Mutations in an antibody Fv modelled against an anti-sigma factor antagonist

The target is an anti-sigma factor antagonist from Alphaproteobacteria, possibly one domain of the full protein. Its site is a largely helical face that mixes hydrophobic and basic side chains, bordered by loops. All structures and binding effects here are computed predictions, not experimental findings.

Target sequence: MNIAEKTESGVKILMLSGRIDGQTAGELEAATSGLFDREDKLVLDLSGVAFVSSAGLRVILIGAKKMTARKAAYGLCGVRPEVMDVFKMSGFNKILTFYDDLGTALGVLGG

Starting Fv: VH: EVQLVESGGGLVQPGGSLRLSCAASGFTVSSLDMTWVRQAPGKGLEWVSVIDNEGSIYYADSVKGRFTISRHNSKNTLFLQMNSLRAEDTAVYYCARAIIINIMDVWGQGTTVTVSS VL: DIQMTQSPSSLSASVGDRVTITCRASQSIKDFLNWYQQKPGKAPKLLIFAAIFHQTGAPSRFSGSGSGTDFTLTISSLQPEDFATYYCQQDKNPDNVTFGQGTKLEIK

Backbone model:
Amino acid sequence: MNIAEKTESGVKILMLSGRIDGQTAGELEAATSGLFDREDKLVLDLSGVAFVSSAGLRVILIGAKKMTARKAAYGLCGVRPEVMDVFKMSGFNKILTFYDDLGTALGVLGG
Amino acid sequence: EVQLVESGGGLVQPGGSLRLSCAASGFTVSSLDMTWVRQAPGKGLEWVSVIDNEGSIYYADSVKGRFTISRHNSKNTLFLQMNSLRAEDTAVYYCARAIIINIMDVWGQGTTVTVSS
Amino acid sequence: DIQMTQSPSSLSASVGDRVTITCRASQSIKDFLNWYQQKPGKAPKLLIFAAIFHQTGAPSRFSGSGSGTDFTLTISSLQPEDFATYYCQQDKNPDNVTFGQGTKLEIK
């Protein structure tokens, strides 16, 4: 998978593409663990992500716990319908904030 | 509505074999992880096996080499092939859907396996 | 294997009581702990996952806490339908999944 990082309007953004699966979830964990500990505003952009396995969902879930504990803003954007179905079946919509796209997320969080 | 219905339990002698089935409705068995958990009479829960949504398979040490988990996507059905059965395998066997590896959010009613001479 | 030890093994309580059940792991499982409720003759039902998050439909009186090795399930005001056996379960790694021995909650 590819992970690109940028900061825009005071929001840290990870732009993800490809598959988040058992072979790549470790890369996501490595890229995110420090961000979950220090960032006040973080968005994961999943617009390039076609598939998320249970291993990937674990990383995203741990981020939710860490960011909530620090009262930091954390959300996902650009989630494709088939991937969104997995999030909804797991009940993650009660835990995570979803934005339609990155622009919407920056409009809400930026400042 | 999501439902899981197990079948195929019964009485079998030690060394024998059984194949358990778990018919799923309301979701596709390949879209999430699928798990078997067993419970011996009067005892607690014991995890048996999982097949994840990528097809990776894991077993408890107690069943490794004897049990095989599989799924048949066209039948929307999970299977557990149990060979070389022992008295210690006597239990109610539940199939379960997992939303993240082994977070089991939907369970079947269970099917009873008795291994006895 | 990671051993999960629940305390107490059984508990008698009255409707309206605050109940606490603990679960200890033999090594750190970070946040990978789930809580289940099981009534006699029925399949288990997921209440709490990843230590603190409610499963859809779990009553708000159930809460989970903890990280690392020590975890707690609390029922803030016990209801008649809460008399059941409760299991914790770790899933830190996909090939090593263990349940606690169970805590039976009985009516006093």

H: and L: mark the binder's heavy and light chains, each numbered sequentially, and unprefixed residues belong to the target. Each trial modifies the current lead, initially the starting Fv, and its mutations are kept only if it ranks better than that lead.

The first trial is L:I52R+L:T56I, in CDR-L2, where L:Ile52 rests against Lys65 and L:Thr56 grazes Gly91 and Lys94. It ranks far worse, with no reliably modelled complex. Repulsion between the arginine and Lys65 may contribute.

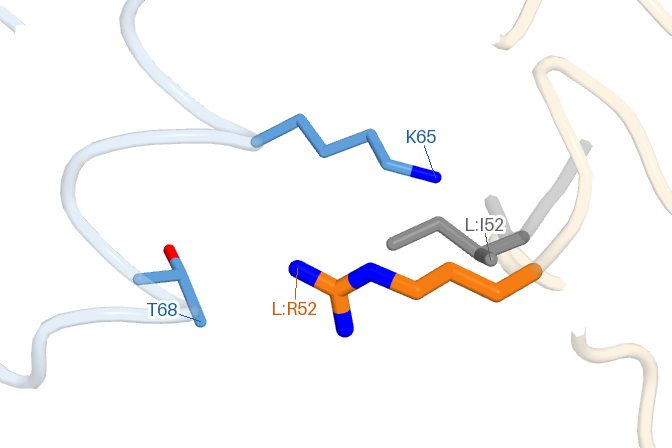
L:I52R near Lys65 and Thr68, with the old side chain gray, the new one orange and target residues blue. In every panel, a dashed line is a polar contact in that particular model; some don't hold up in repeat predictions, and the text doesn't count them.

H:I100V+L:F53S shrinks two hydrophobic residues. H:Ile100 in CDR-H3 contacts Ser54, Leu57, Arg58 and Phe92, while L:Phe53 in CDR-L2 covers Leu61, Ala64, Lys65 and Ile95. The modelled interaction gets weaker. Valine keeps all but Ser54, whereas serine makes no lasting contact, which suggests lost hydrophobic burial.

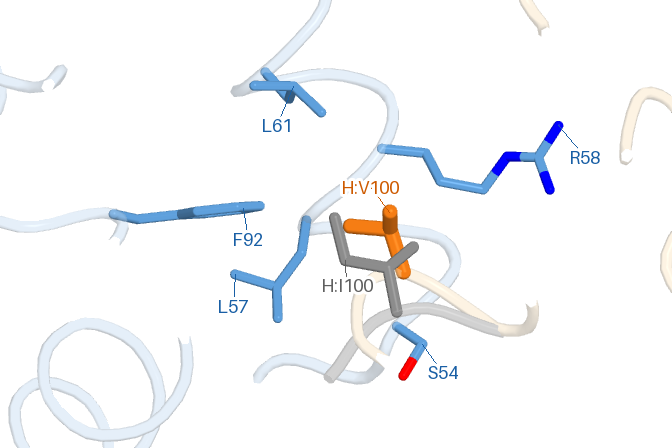
H:I100V with Leu57, Arg58 and Phe92.

L:F53I+L:T56A replaces the same ring and trims the threonine near Lys94. The result is a predicted loss. Isoleucine only brushes Leu61 and Lys65, alanine holds no contact, and backbone hydrogen bonds to Lys65 and Arg58 disappear. Hydrophobicity alone seems not to replace the ring.

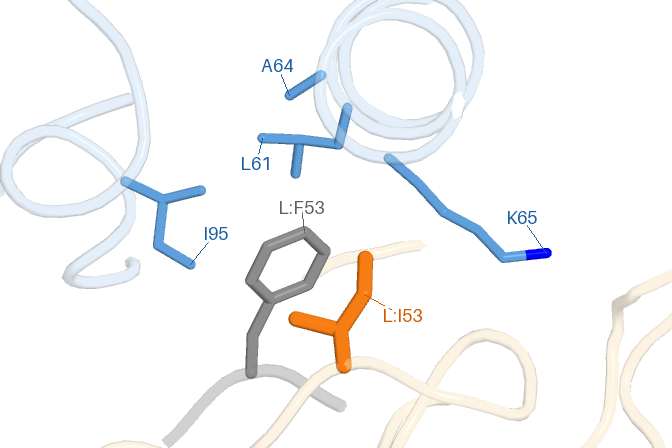
L:F53I with Leu61, Lys65 and Ile95.

In CDR-L1, L:D31E+L:F32A alters an aspartate salt-bridged to Lys65 and a phenylalanine lying on Arg58 and Ile62. The predicted loss is large, and the binder's placement becomes uncertain. Since glutamate keeps the charge, the missing ring is the likelier cause.

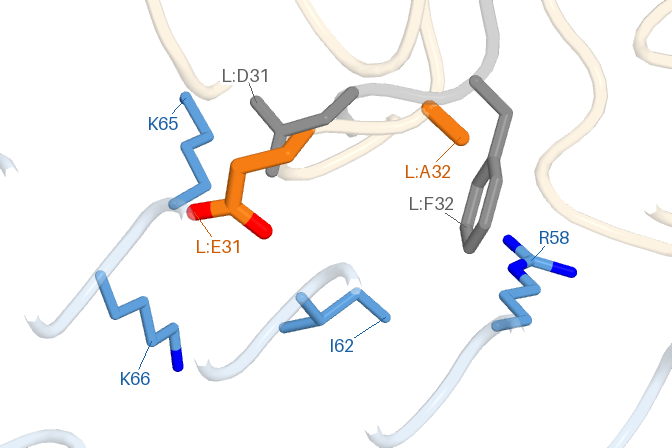
L:D31E+L:F32A with Arg58, Ile62 and Lys65.

L:D31P+L:F49H changes that aspartate along with a framework ring touching Leu61, Phe92 and Ile95. This trial ranks far worse and yields no dependable complex. Proline cannot form the salt bridge, and histidine may be too polar for these neighbours.

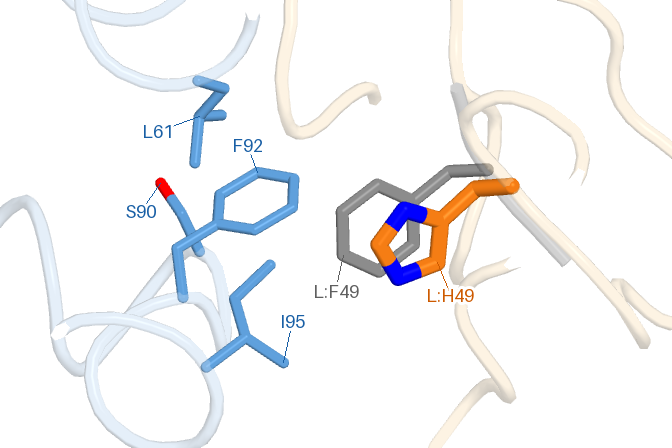
L:F49H with Leu61, Phe92 and Ile95.

H:R97S+L:T56I involves peripheral residues, H:Arg97 skimming Met89 and L:Thr56 skimming Gly91 and Lys94. The modelled interface deteriorates sharply, leaving no trustworthy binding mode. Such faint contacts do not explain this, although the arginine may support the base of CDR-H3.

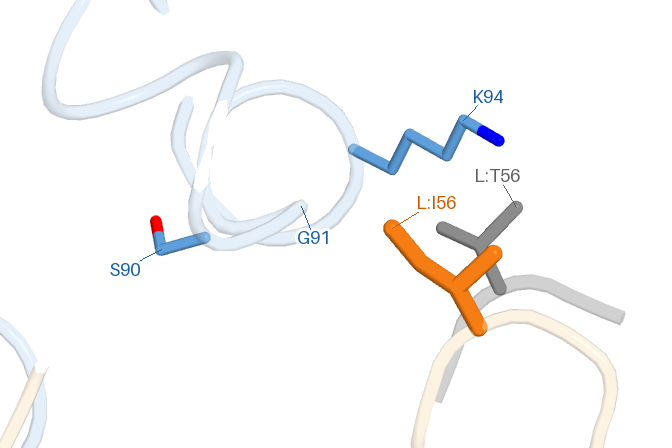
L:T56I with Gly91 and Lys94.

H:D33E+L:F53L lengthens a CDR-H1 aspartate hydrogen-bonded to Ser54 and swaps the ring spanning Leu61 and Ile95. It ranks worse. Glutamate preserves the bond, but leucine hardly reaches Leu61 and nearby light-chain contacts fall away, which points to the ring's removal.

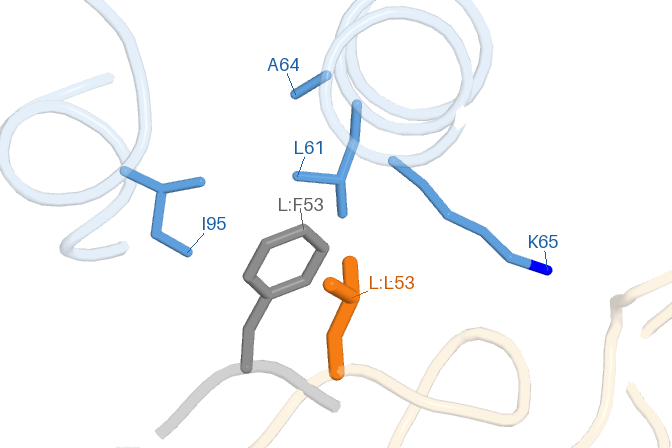
L:F53L with Leu61, Lys65 and Ile95.

H:N53D+L:D91T adds a charge in CDR-H2, where H:Asn53 lightly touches Phe51 through Ser54, and removes one in CDR-L3, where L:Asp91 forms a salt bridge and backbone hydrogen bond with Arg58. The modelled interface improves, and this becomes the current lead. H:Asp53 settles against Ser53 and Ser54 and bonds to the Ser54 backbone, while threonine only grazes Arg58. A carboxylate suits the exposed backbone amides at a helix start, which may outweigh the lost salt bridge.

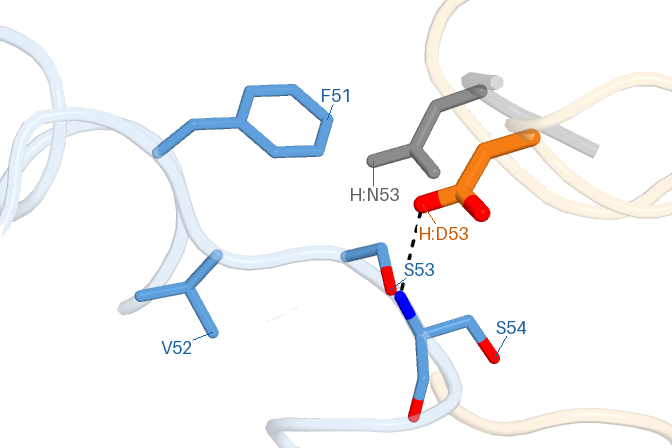
H:N53D with Phe51, Ser53 and Ser54.

H:I99V+L:F32Y shortens a CDR-H3 residue resting on Ser90 and adds a hydroxyl to the ring on Arg58 and Ile62. The predicted gain is large, and both mutations are kept. Valine contacts Met89 as well as Ser90, and tyrosine retains the ring's partners. H:Asp53 gains another bond to Ser54, H:Glu54 pairs with Arg19, and H:Ile100 reaches Ser90. The heavy chain appears to seat more closely, though neither mutation can be credited alone.

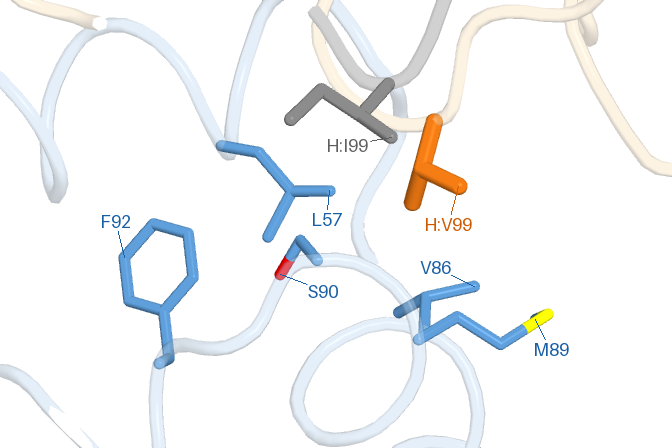
H:I99V with Met89 and Ser90.

H:I100M+L:F53V revisits H:Ile100, now among Leu57, Arg58, Leu61, Ser90 and Phe92, and the ring over Leu61 and Ile95. The modelled interaction gets much weaker. Methionine keeps most contacts and adds a backbone bond to Ser54, but valine scarcely meets Ile95. That gap, plus the loss of the Arg19 salt bridge and an H:Asp53 bond, may explain the drop.

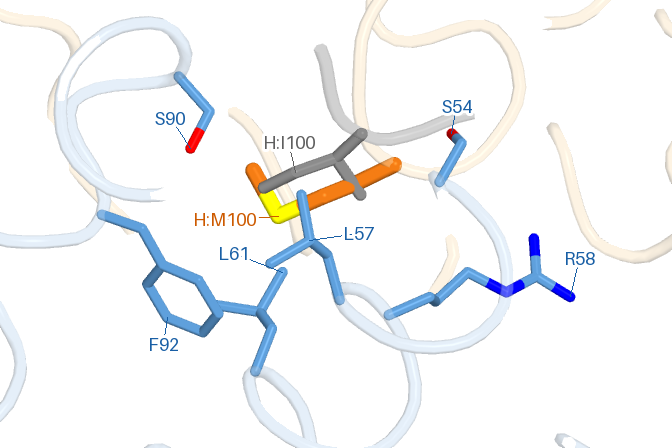
H:I100M with Leu57, Leu61 and Phe92.

L:Y32W+L:F53N enlarges the ring on Arg58 and Ile62 and puts an amide in place of the one on Leu61, Ala64, Lys65 and Ile95. A large predicted loss follows. Tryptophan adds Leu61, but asparagine retains only Ile95, and H:Asp53 loosens from Ser54. The amide probably leaves the hydrophobic patch poorly covered.

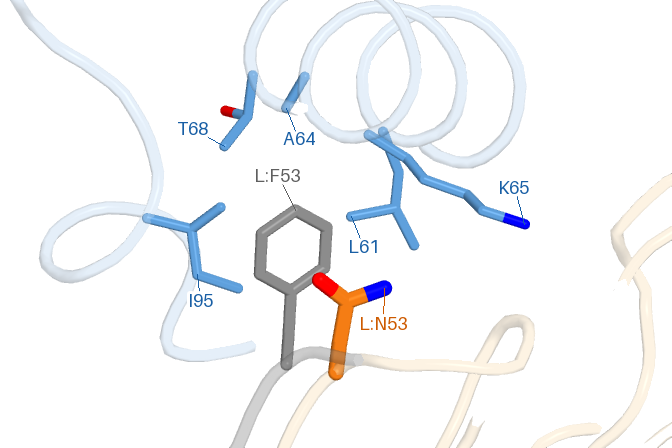
L:F53N with Leu61, Lys65 and Ile95.

L:Y32R+L:F49L replaces the tyrosine on Arg58 and Ile62 and the phenylalanine on Leu61 and Ile95. It ranks far worse, and the model finds no convincing arrangement. Two flat packing surfaces are gone, and the new arginine may repel Arg58.

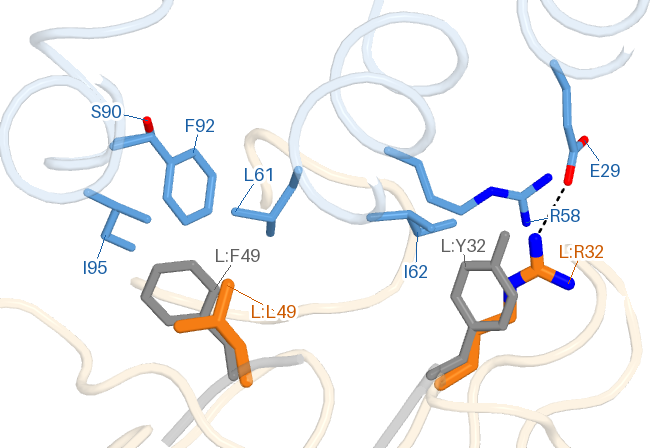
L:Y32R+L:F49L with Arg58, Leu61 and Ile62.

H:D53W+H:I103T changes the aspartate bonded to Ser54 and a CDR-H3 residue just touching Leu61. The modelled interface deteriorates greatly. Tryptophan contacts Phe51, Val52, Ser53 and Val86 without those hydrogen bonds, and threonine makes no stable contact. H:Ile100 loses Leu57 and Leu61, suggesting that the added bulk displaces the heavy chain.

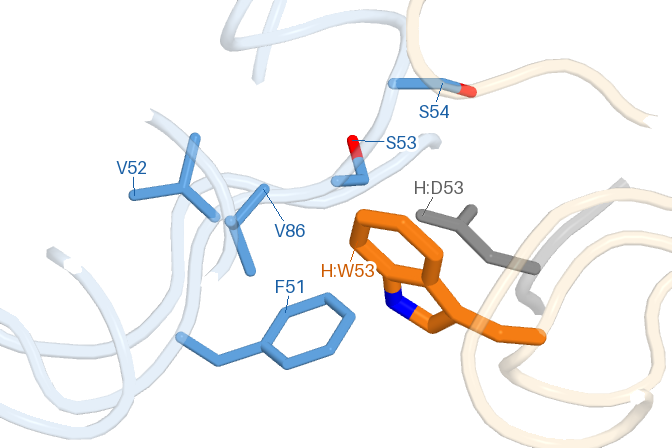
H:D53W with Phe51, Ser54 and Val86.

H:V99R+H:I100L alters the valine on Met89 and Ser90 and the isoleucine between Leu57 and Phe92. The outcome is a predicted loss. Arginine bonds to the Ser90 backbone but leaves Met89, while leucine keeps the packing and adds backbone bonds to Ser54 and Arg58. These apparently fail to offset losing the Arg19 salt bridge and an H:Asp53 bond to Ser54.

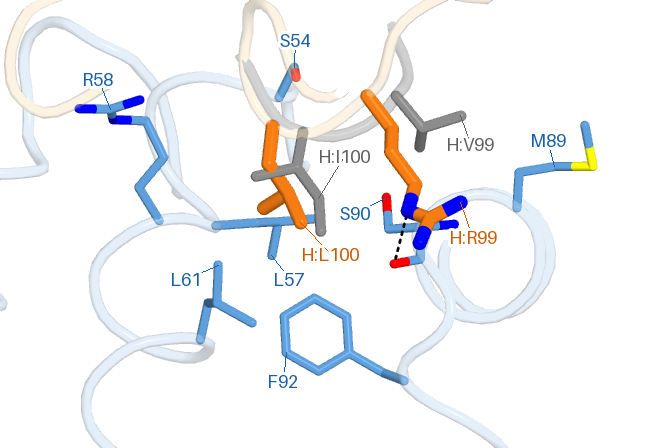
H:V99R+H:I100L with Leu57, Met89, Ser90 and Phe92.

In H:E54H+H:D105M, the original glutamate pairs with Arg19, bonds to the Gly22 backbone and lies against Phe51, Ser53 and the like-charged Asp21, while H:Asp105 brushes Met89. The trial ranks far worse, with no reliable complex. Any relief of repulsion from Asp21 seems insufficient against the loss of the salt bridge or a disturbed CDR-H3.

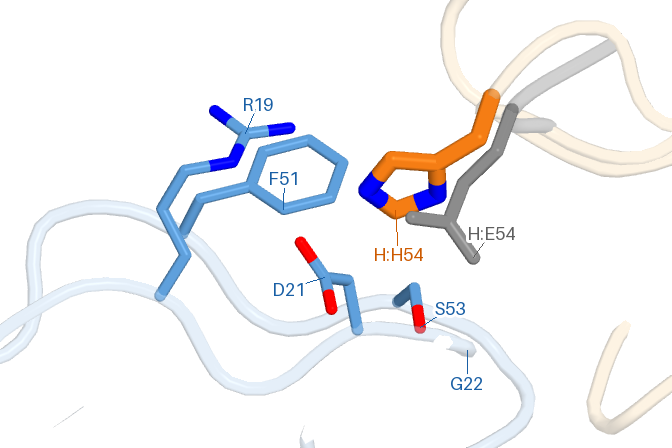
H:E54H with Arg19, Asp21 and Gly22.

H:D53V+H:V99Y exchanges the aspartate on Ser53 and Ser54 and the valine on Met89 and Ser90. The predicted loss is large, and the docking is unresolved. Valine's side chain cannot accept hydrogen bonds, and tyrosine may crowd Met89.

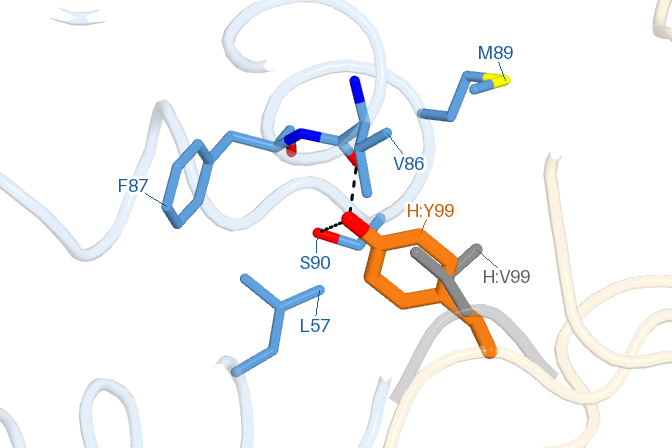
H:V99Y with Val86, Met89 and Ser90.

H:E54D+H:V99D shortens the glutamate paired with Arg19 and replaces the valine beside Met89 with an acid. The modelled interface deteriorates severely, and no credible placement remains. One aspartate may fall short of Arg19, while the other may bury an unpaired charge.

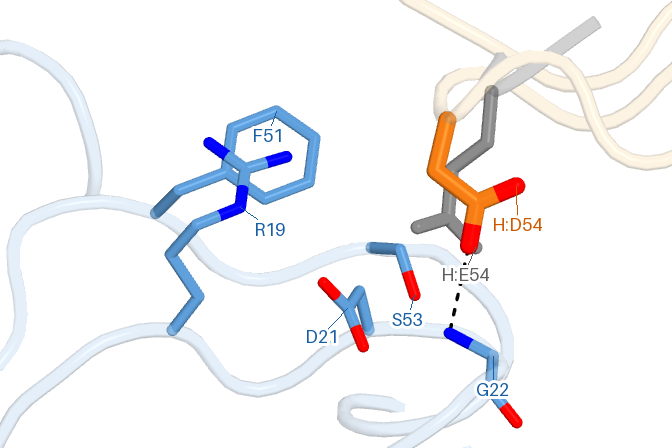
H:E54D with Arg19, Asp21 and Phe51.

L:A51V+L:P94V changes a CDR-L2 alanine in faint contact with Lys65 and a CDR-L3 proline in faint contact with Arg58. It ranks better and becomes the current lead. L:Val51 now presses against Lys65, while L:Val94 remains marginal. Added packing on the lysine's aliphatic stem is a plausible reason, though the mutations are not tested separately.

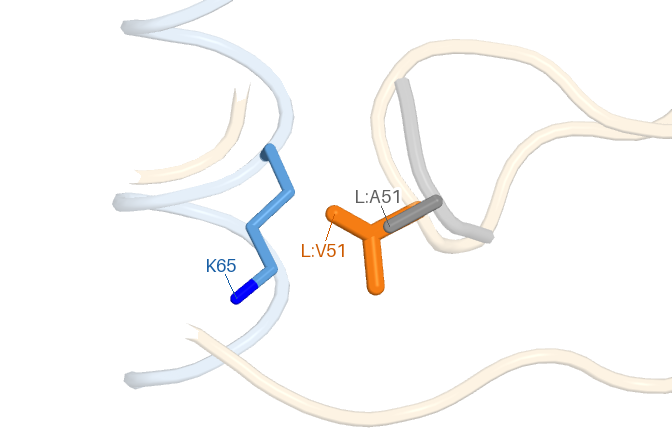
L:A51V with Lys65.

The best design overall carries H:N53D+H:I99V+L:F32Y+L:A51V+L:D91T+L:P94V and ranks far better than the start. Its confidently predicted interface also shows L:Tyr32 and L:Lys30 engaging Glu29, and L:Thr56 hydrogen-bonded to Lys94.

Final Fv: VH: EVQLVESGGGLVQPGGSLRLSCAASGFTVSSLDMTWVRQAPGKGLEWVSVIDDEGSIYYADSVKGRFTISRHNSKNTLFLQMNSLRAEDTAVYYCARAVIINIMDVWGQGTTVTVSS VL: DIQMTQSPSSLSASVGDRVTITCRASQSIKDYLNWYQQKPGKAPKLLIFAVIFHQTGAPSRFSGSGSGTDFTLTISSLQPEDFATYYCQQTKNVDNVTFGQGTKLEIK

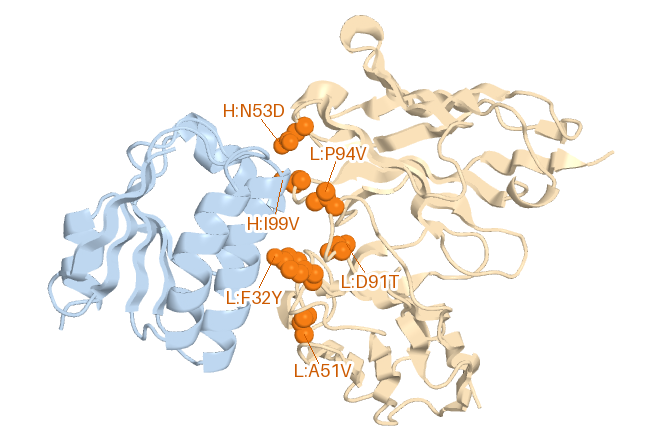
The final complex, with the target pale blue, the binder pale orange and side chains that differ from the start as orange spheres.

For this target, the predictions favor a hydrophobic centre with acidic residues at its edges. H:Ile100 sits among Leu57, Leu61 and Phe92, with a compact valine at H:99 against Met89 and Ser90. Aromatic rings suit L:32 over Arg58 and Ile62, L:49 over Leu61, and L:53 between Leu61 and Ile95. Every trial replacing L:Phe53 ranks worse, although each includes a second mutation.

At the edges, the models favor aspartates at H:33 and H:53 for Ser54, a glutamate at H:54 long enough to reach Arg19, and L:Asp31 with small hydrophobic neighbours at L:51 and L:52 around Lys65. The salt bridge from L:91 to Arg58 appears dispensable. The predictions argue against removing the aromatic rings, placing bulk or charge at H:99, making H:53 hydrophobic, or setting positive charge beside Arg58 and Lys65.